# Shaping a nanobody against a bacterial nucleotidyltransferase domain

The starting nanobody rests against the helical residues Pro84, Ala85, Phe88 and Leu91 of a bacterial nucleotidyltransferase domain-containing protein, reaching across to neighbouring strands and a loop.

Target: MTDLSITPDDLAVCRRSAQRLREQDREAEVARRAETWRLACVAAGLLRERFDATRVVVFGSLADQERSFTRWSDVDIAAWGISPADTFRALGAVMDISDAPLVNLVDVNTCTASLLETIERDGIDV

Starting design: QVQLQESGGGLVQPGGSLRLSCAASGRTDGILQMSWFRQAPGKEREFVAVANWVEDSTFYADSVQGRFTVSRDDAKNTVYLQMNSLKPEDTAVYYCAILIARGPTSYAPYWGQGTQVTVSA

Folding the sequences together gives this model.
Amino acid sequence: MTDLSITPDDLAVCRRSAQRLREQDREAEVARRAETWRLACVAAGLLRERFDATRVVVFGSLADQERSFTRWSDVDIAAWGISPADTFRALGAVMDISDAPLVNLVDVNTCTASLLETIERDGIDV
Amino acid sequence: QVQLQESGGGLVQPGGSLRLSCAASGRTDGILQMSWFRQAPGKEREFVAVANWVEDSTFYADSVQGRFTVSRDDAKNTVYLQMNSLKPEDTAVYYCAILIARGPTSYAPYWGQGTQVTVSA
């Protein structure tokens, strides 16, 4: 009876399994980032075509390449030029693009000055 | 977690006036704007007016410009819609809506249940 003993072959299997899980996690993050950028582009097109947005900026975790992008990360988008009459319709239309990740629209006519400063500093025009 | 209570609707003759109120209660920190919309039978809900809390400004749909005035009471988290020179075309259910910041990029809309305004001879 080999109680509590772990063979060299057992350790090797555990190591290979851990390595495979880490690689799968990295590949999943790349895929989530790519899909998330596609969603941002869809949102920008919708905002320009249906709501006359004059500028669209991606910010937050998607814009920061050094920041980890988890499966819980949202897509943060800011837009200029949306009429005050359209704010709620624009929010709804962008939210309908995806359930996961969520696409958050910041209509800059309604955002705080501190958030606008962050968007202008860190965002990527799309 | 935010409750909107509209009041002030009713039956009025053409040319008359009504004042609608919308009081927000619950977690009301972070108000960005409060708005009025309306929906007439068989039509889509349409924008009427908005009060922007951040820039302290107002904006109106063309169909009500000059007849309706939106105002606010910050102490009560309440927006008012003064409706003057009412026309039969103004007959609708009037909805209050609020946009609240719940996080840095998380803007949550809330809607009231509506109050009926009927303008008829």

Numbering runs sequentially along each chain, not by an antibody scheme. All structures and outcomes here are computed, not measured.

The binder's Phe37, Ala97, Pro109 and Trp111 surround target Phe88, while its Phe47 meets Ala85 and its Phe59 meets Pro84. In CDR3, Leu99 lies against target Leu91, Tyr107 against Val106 and Cys111, and Thr105 hydrogen-bonds to Asp76. In CDR2, Asn52 hydrogen-bonds to the backbone of target Asn109.

Each variant makes substitutions in the best design so far and is compared with it.

## 1. L99Y

Problem: Tell me whether L99Y in CDR3 affects binding.

Solution: It seems to: predicted binding weakens. Leucine touches target Leu91; tyrosine adds Thr87, Phe88, Thr110 and a hydrogen bond to the Leu105 backbone. Those gains don't explain the loss, though the ring may be too bulky here.

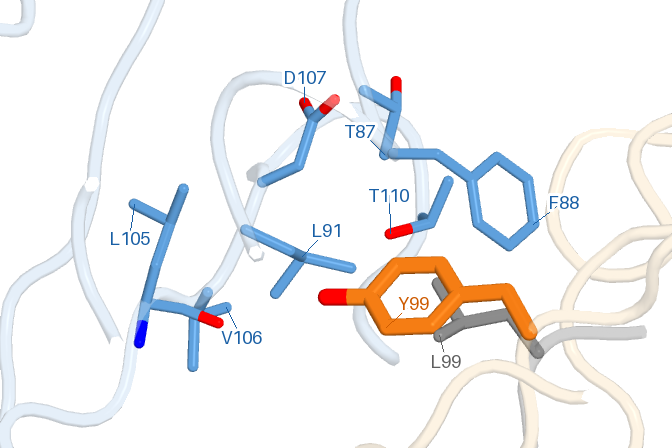
L99Y, old side chain gray and new orange, with target residues including Phe88, Leu91 and Leu105 in blue. Each close-up shows one of several predicted models, with close polar atoms joined by dashes; the text counts only contacts that most of the models share.

## 2. I98L

Problem: What verdict would you give I98L in CDR3?

Solution: Neutral; predicted binding is flat. Both isomers only graze target Phe88, so moving the branch point probably matters little. Ile98 stays.

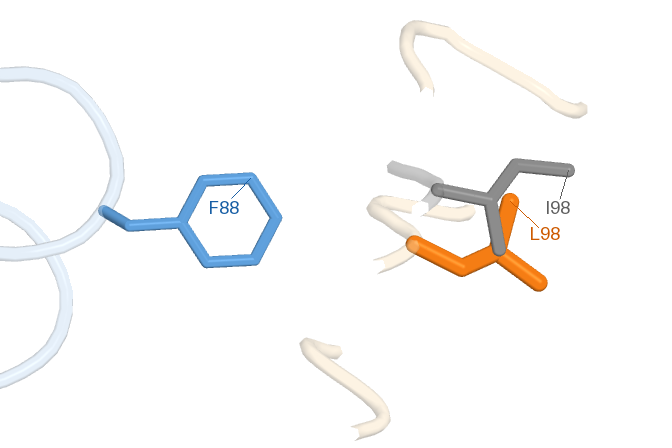
I98L beside target Phe88.

## 3. T105Y+Y107F

Problem: How would you describe the impact of T105Y+Y107F in CDR3?

Solution: Negligible, by prediction. Tyr105 still lies against target Phe59 and Asp76, but trades Val106 for Leu115 and loses threonine's hydrogen bond. Phe107 keeps tyrosine's contacts with target Val106 and Cys111. Gains and losses may cancel, and neither substitution is kept.

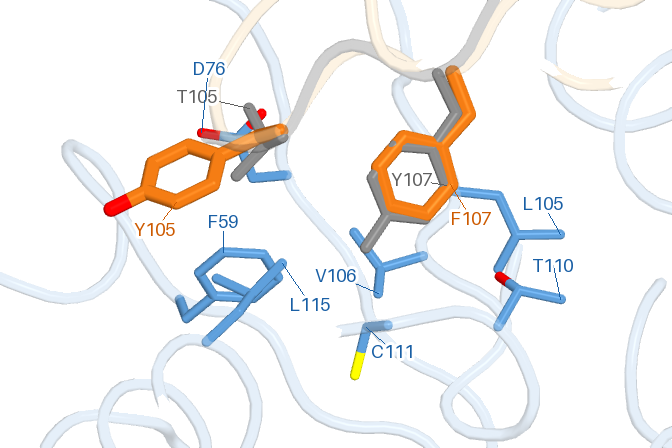
T105Y+Y107F with target Phe59, Asp76, Val106, Cys111 and Leu115.

## 4. L99Q

Problem: Does L99Q improve complementarity with the target?

Solution: No, predicted binding worsens sharply. No reliable bound arrangement emerges, so the new contacts are unknown. A polar amide probably makes a poor replacement for leucine against the target's nonpolar Leu91.

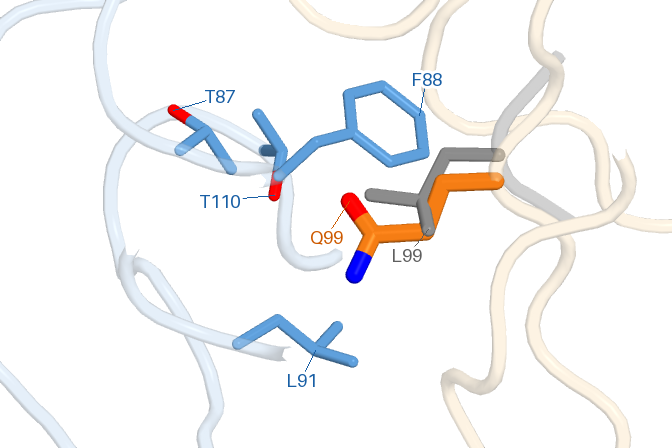
L99Q with target Thr87, Phe88, Leu91 and Thr110.

## 5. V54P

Problem: Would V54P in CDR2 tighten or loosen the grip?

Solution: Loosen it greatly, the model suggests. Valine only brushes target Thr110 and Cys111, yet with proline the binder cannot be placed with confidence. Proline's constrained backbone may distort the loop carrying the binder's Asn52.

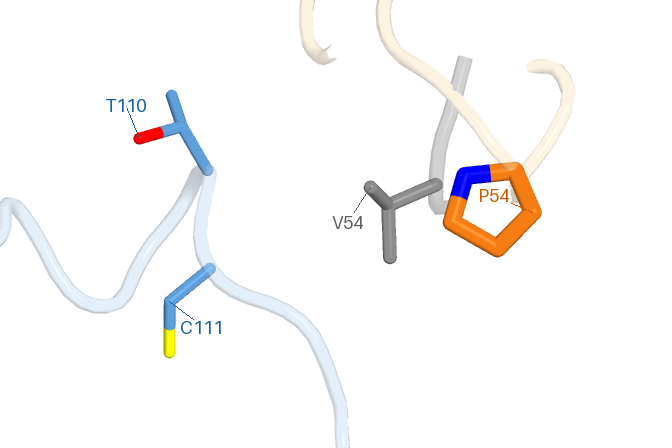
V54P, laid onto the earlier design's pose, with target Thr110 and Cys111.

## 6. S35D

Problem: Tell me whether S35D in CDR1 affects binding.

Solution: It seems to: predicted binding improves, and Asp35 is kept. Serine hardly reaches target Phe88, whereas aspartate rests against it. The binder's Gln33 also gains Phe88, and its Val54 gains Thr110. A carboxylate is no natural partner for an aromatic face, so the benefit may lie in how the loops settle.

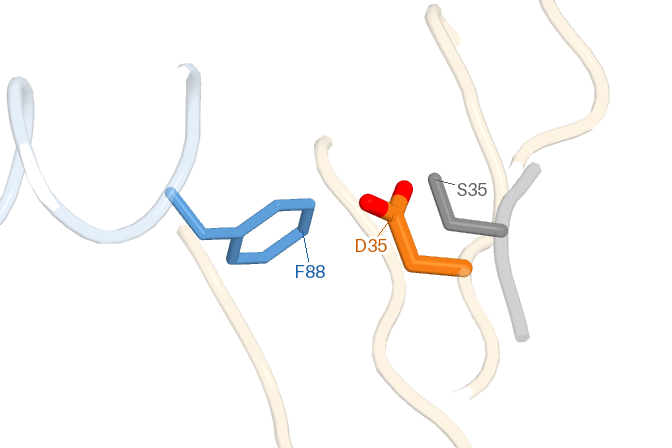
S35D beside target Phe88.

## 7. Y107F

Problem: What verdict would you give Y107F on its own?

Solution: Unfavourable; predicted binding goes down. Both rings lie against target Val106, so the contacts don't explain it. The hydroxyl may help here, although its removal showed no net cost alongside T105Y, before Asp35 was present.

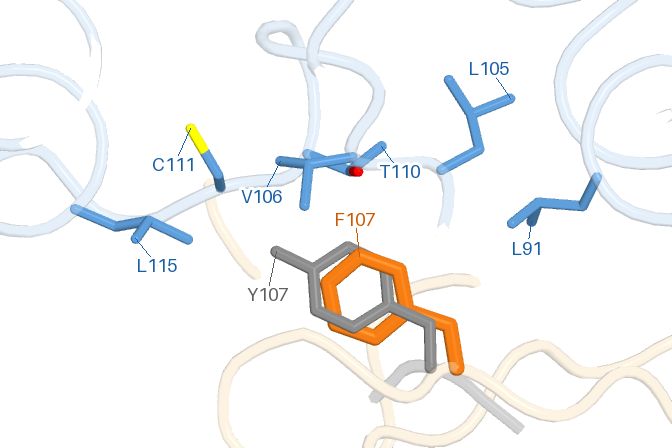
Y107F with target Leu91, Val106, Thr110 and Cys111.

## 8. E55R+I98S

Problem: How would you describe the impact of E55R+I98S, in CDR2 and CDR3?

Solution: Positive, by prediction, and both carry forward. Glu55 scarcely meets target Asn109; arginine lies against it and hydrogen-bonds to the backbone of Val108 and Cys111. Ser98, like isoleucine, only grazes target Phe88. Arginine's long reach and hydrogen-bond donors suit an exposed loop backbone, but this variant cannot separate the two substitutions.

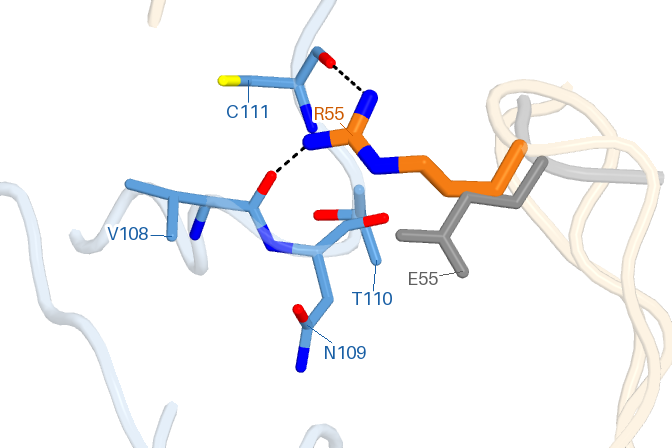
E55R with target Val108, Asn109, Thr110 and Cys111.

## 9. Y107R

Problem: Does Y107R improve complementarity with the target?

Solution: Yes, predicted binding improves, and Arg107 is kept. It retains tyrosine's contact with target Val106, adds Leu91, and hydrogen-bonds to both the backbone and side chain of Thr110. The binder's Leu32 also gains Thr110, and its Gln33 gains Thr87. Arginine seems to fit twice over, with a nonpolar stem for packing and a polar tip for the loop.

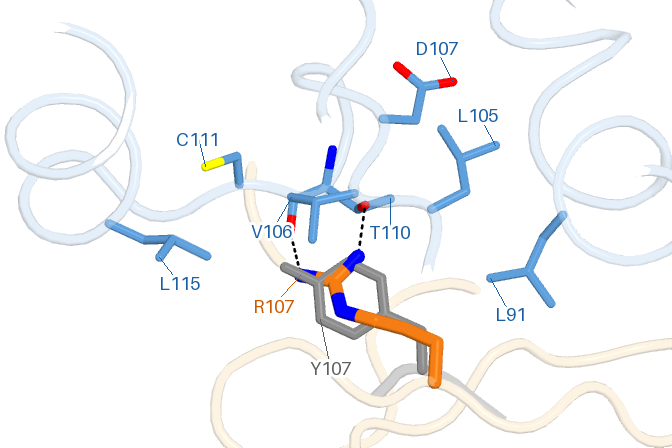
Y107R with target Leu91, Val106 and Thr110.

## 10. D35G+L99I

Problem: Would D35G+L99I tighten or loosen the grip?

Solution: Neither, the model suggests. Asp35 by now only skims target Phe88, and glycine makes no lasting contact. Ile99 keeps leucine's contacts with target Phe88 and Leu91 and adds Thr87. Target Thr110 gains the binder's Gln33 and Arg107 as packing partners but loses Leu32, while binder Pro109 leaves Phe88. The pair is tolerated but not adopted.

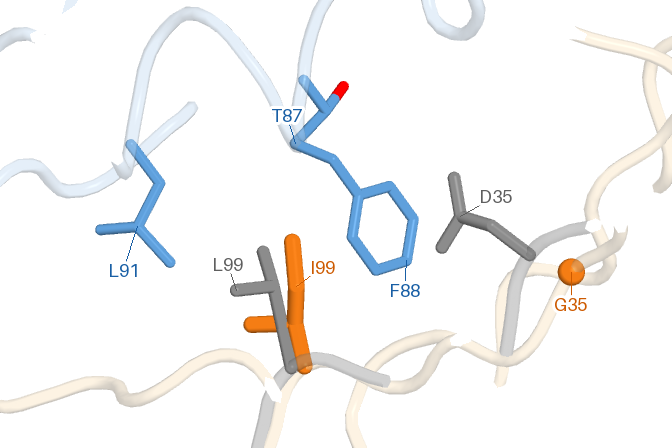
D35G+L99I with target Thr87, Phe88 and Leu91.

## 11. A97W

Problem: Tell me whether A97W, at the base of CDR3, affects binding.

Solution: It seems to: predicted binding weakens greatly. Tryptophan touches target Phe88 as alanine does, but the binder's Pro109 loses Phe88 and its Gln33 loses Thr87. The large ring probably crowds the space that receives Phe88.

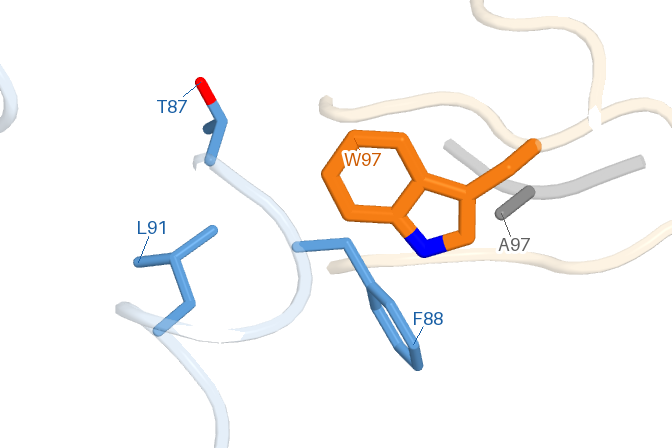
A97W with target Thr87, Phe88 and Leu91.

## 12. L99P+S106A

Problem: What verdict would you give L99P+S106A in CDR3?

Solution: Unfavourable; predicted binding drops steeply, and no dependable complex forms in the model. Leu99 had rested on target Phe88 and Leu91, while Ser106 only brushed Asn104. Proline is the likelier cause, as it shortens the side chain and restricts the backbone, though neither substitution is tested alone.

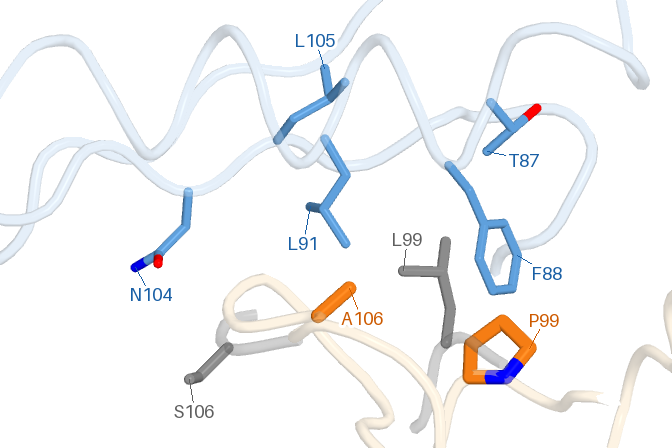
L99P+S106A with target Phe88, Leu91 and Asn104.

## 13. S98G

Problem: How would you describe the impact of S98G?

Solution: Negligible, by prediction, so Ser98 stays. Glycine skims target Phe88 just as serine does. This side chain appears to matter little, which points toward Arg55 as the source of the gain in variant 8.

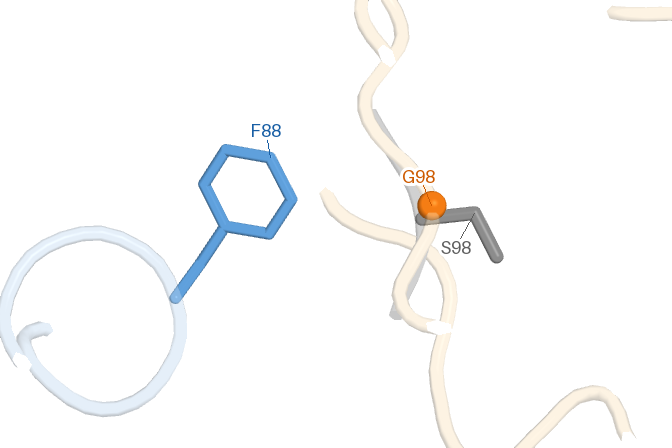
S98G beside target Phe88.

## 14. L32F+R107D

Problem: Does L32F+R107D, in CDR1 and CDR3, improve complementarity?

Solution: No, predicted binding worsens severely. Phe32 loses leucine's hold on target Thr110. Asp107 keeps only target Leu91, giving up Val106 and both hydrogen bonds to Thr110. The binder's Gln33 also leaves Thr87, its Asn52 loses the Asn109 bond, and its Thr105 packs less against Asp76. A short acid cannot donate arginine's bonds, but either substitution may contribute.

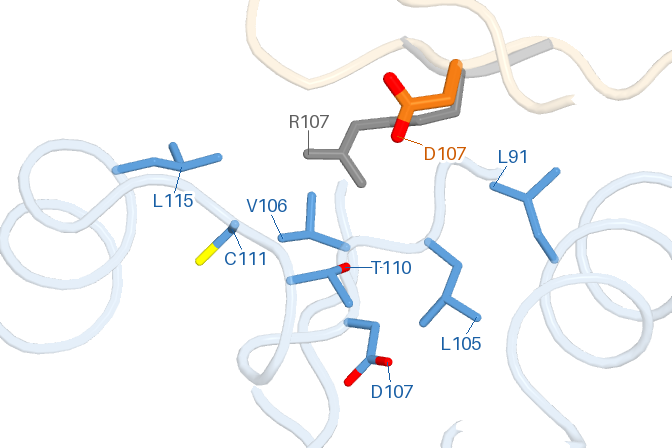
R107D with target Leu91, Val106 and Thr110.

## 15. R107P

Problem: Would R107P tighten or loosen the grip?

Solution: Loosen it, the model suggests. Proline only grazes target Leu105 and Val106, losing arginine's packing and its bonds to Thr110. The binder's Leu99 gains Thr110, but its Gln33 leaves Thr87 and its Thr105 leaves Val106. Reach and a polar tip both seem to count here.

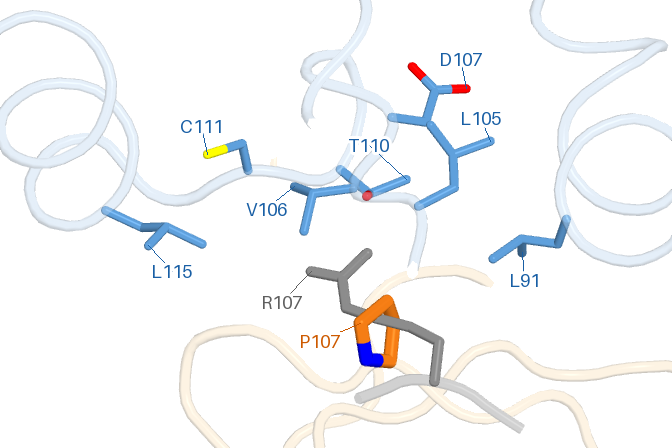
R107P with target Leu91, Leu105, Val106 and Thr110.

## 16. Q33Y+V50M

Problem: Tell me whether Q33Y+V50M, in CDR1 and CDR2, affects binding.

Solution: It seems to: predicted binding weakens. Tyr33 keeps glutamine's contact with target Thr87, adds Thr110 and hydrogen-bonds to Asp107. Met50 meets target Pro84 as valine does. However, the binder's Arg107 loses both bonds to Thr110, perhaps because tyrosine competes for that space; the two substitutions are not separated.

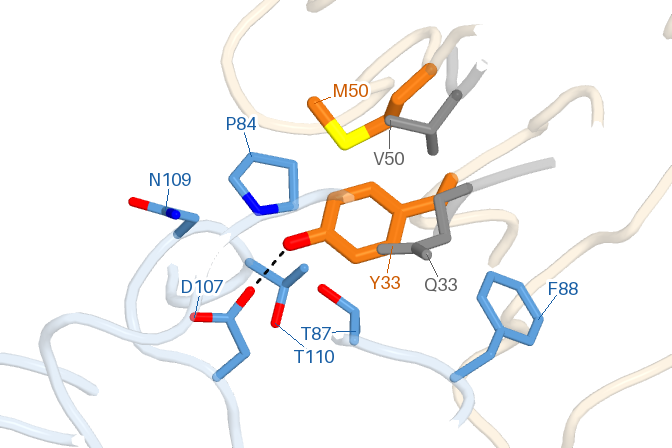
Q33Y+V50M with target Pro84, Thr87, Asp107 and Thr110.

## 17. S106N

Problem: What verdict would you give S106N?

Solution: Neutral; predicted binding is flat, and Ser106 stays. Serine hardly reaches target Asn104 and asparagine makes no consistent contact, so this position probably sits at the edge of the interface.

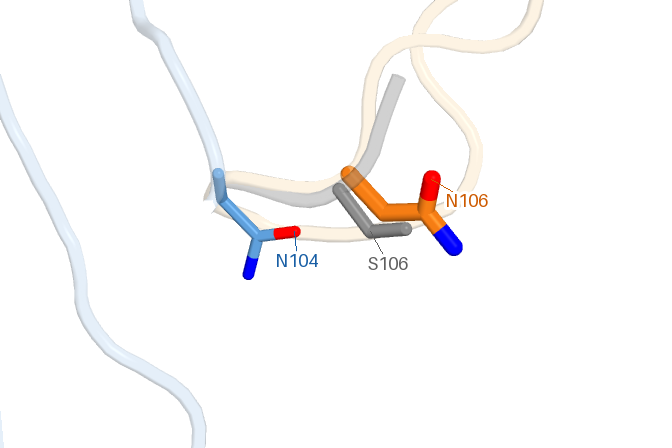
S106N beside target Asn104.

## What this target wants

The best design overall is variant 9, carrying S35D+E55R+I98S+Y107R. Its modelled interface is confident, and its predicted binding is far better than that of the start.

Final design: QVQLQESGGGLVQPGGSLRLSCAASGRTDGILQMDWFRQAPGKEREFVAVANWVRDSTFYADSVQGRFTVSRDDAKNTVYLQMNSLKPEDTAVYYCASLIARGPTSRAPYWGQGTQVTVSA

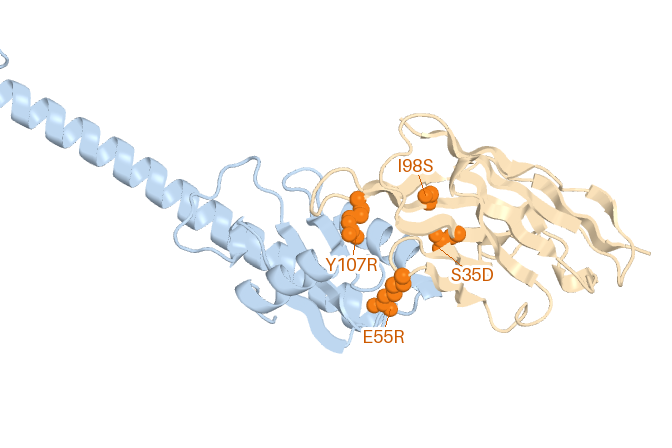
The final complex, target pale blue and binder pale orange, with side chains that differ from the start as orange spheres.

The predictions favour a snug nonpolar surround for target Phe88 and Leu91, built from the binder's Phe37, Ala97, Leu99, Pro109 and Trp111. Position 97 does best small, and position 99 suits a medium aliphatic side chain. The binder's Phe47, Val50 and Phe59 cover target Pro84 and Ala85, while its Thr105 bonds to Asp76.

Along the target loop from Val108 to Cys111, the predictions favour long hydrogen-bond donors: the binder's Arg107 and probably Arg55, alongside Asn52. Aspartate improves on serine at binder position 35, though it later appears replaceable, and positions 98 and 106 look permissive.

The models argue against bulk at binder position 97, tyrosine or glutamine at 99, and proline at 54, 107 and probably 99. They also disfavour substitutions that cost Arg107 its bonds to target Thr110, even when new contacts appear elsewhere.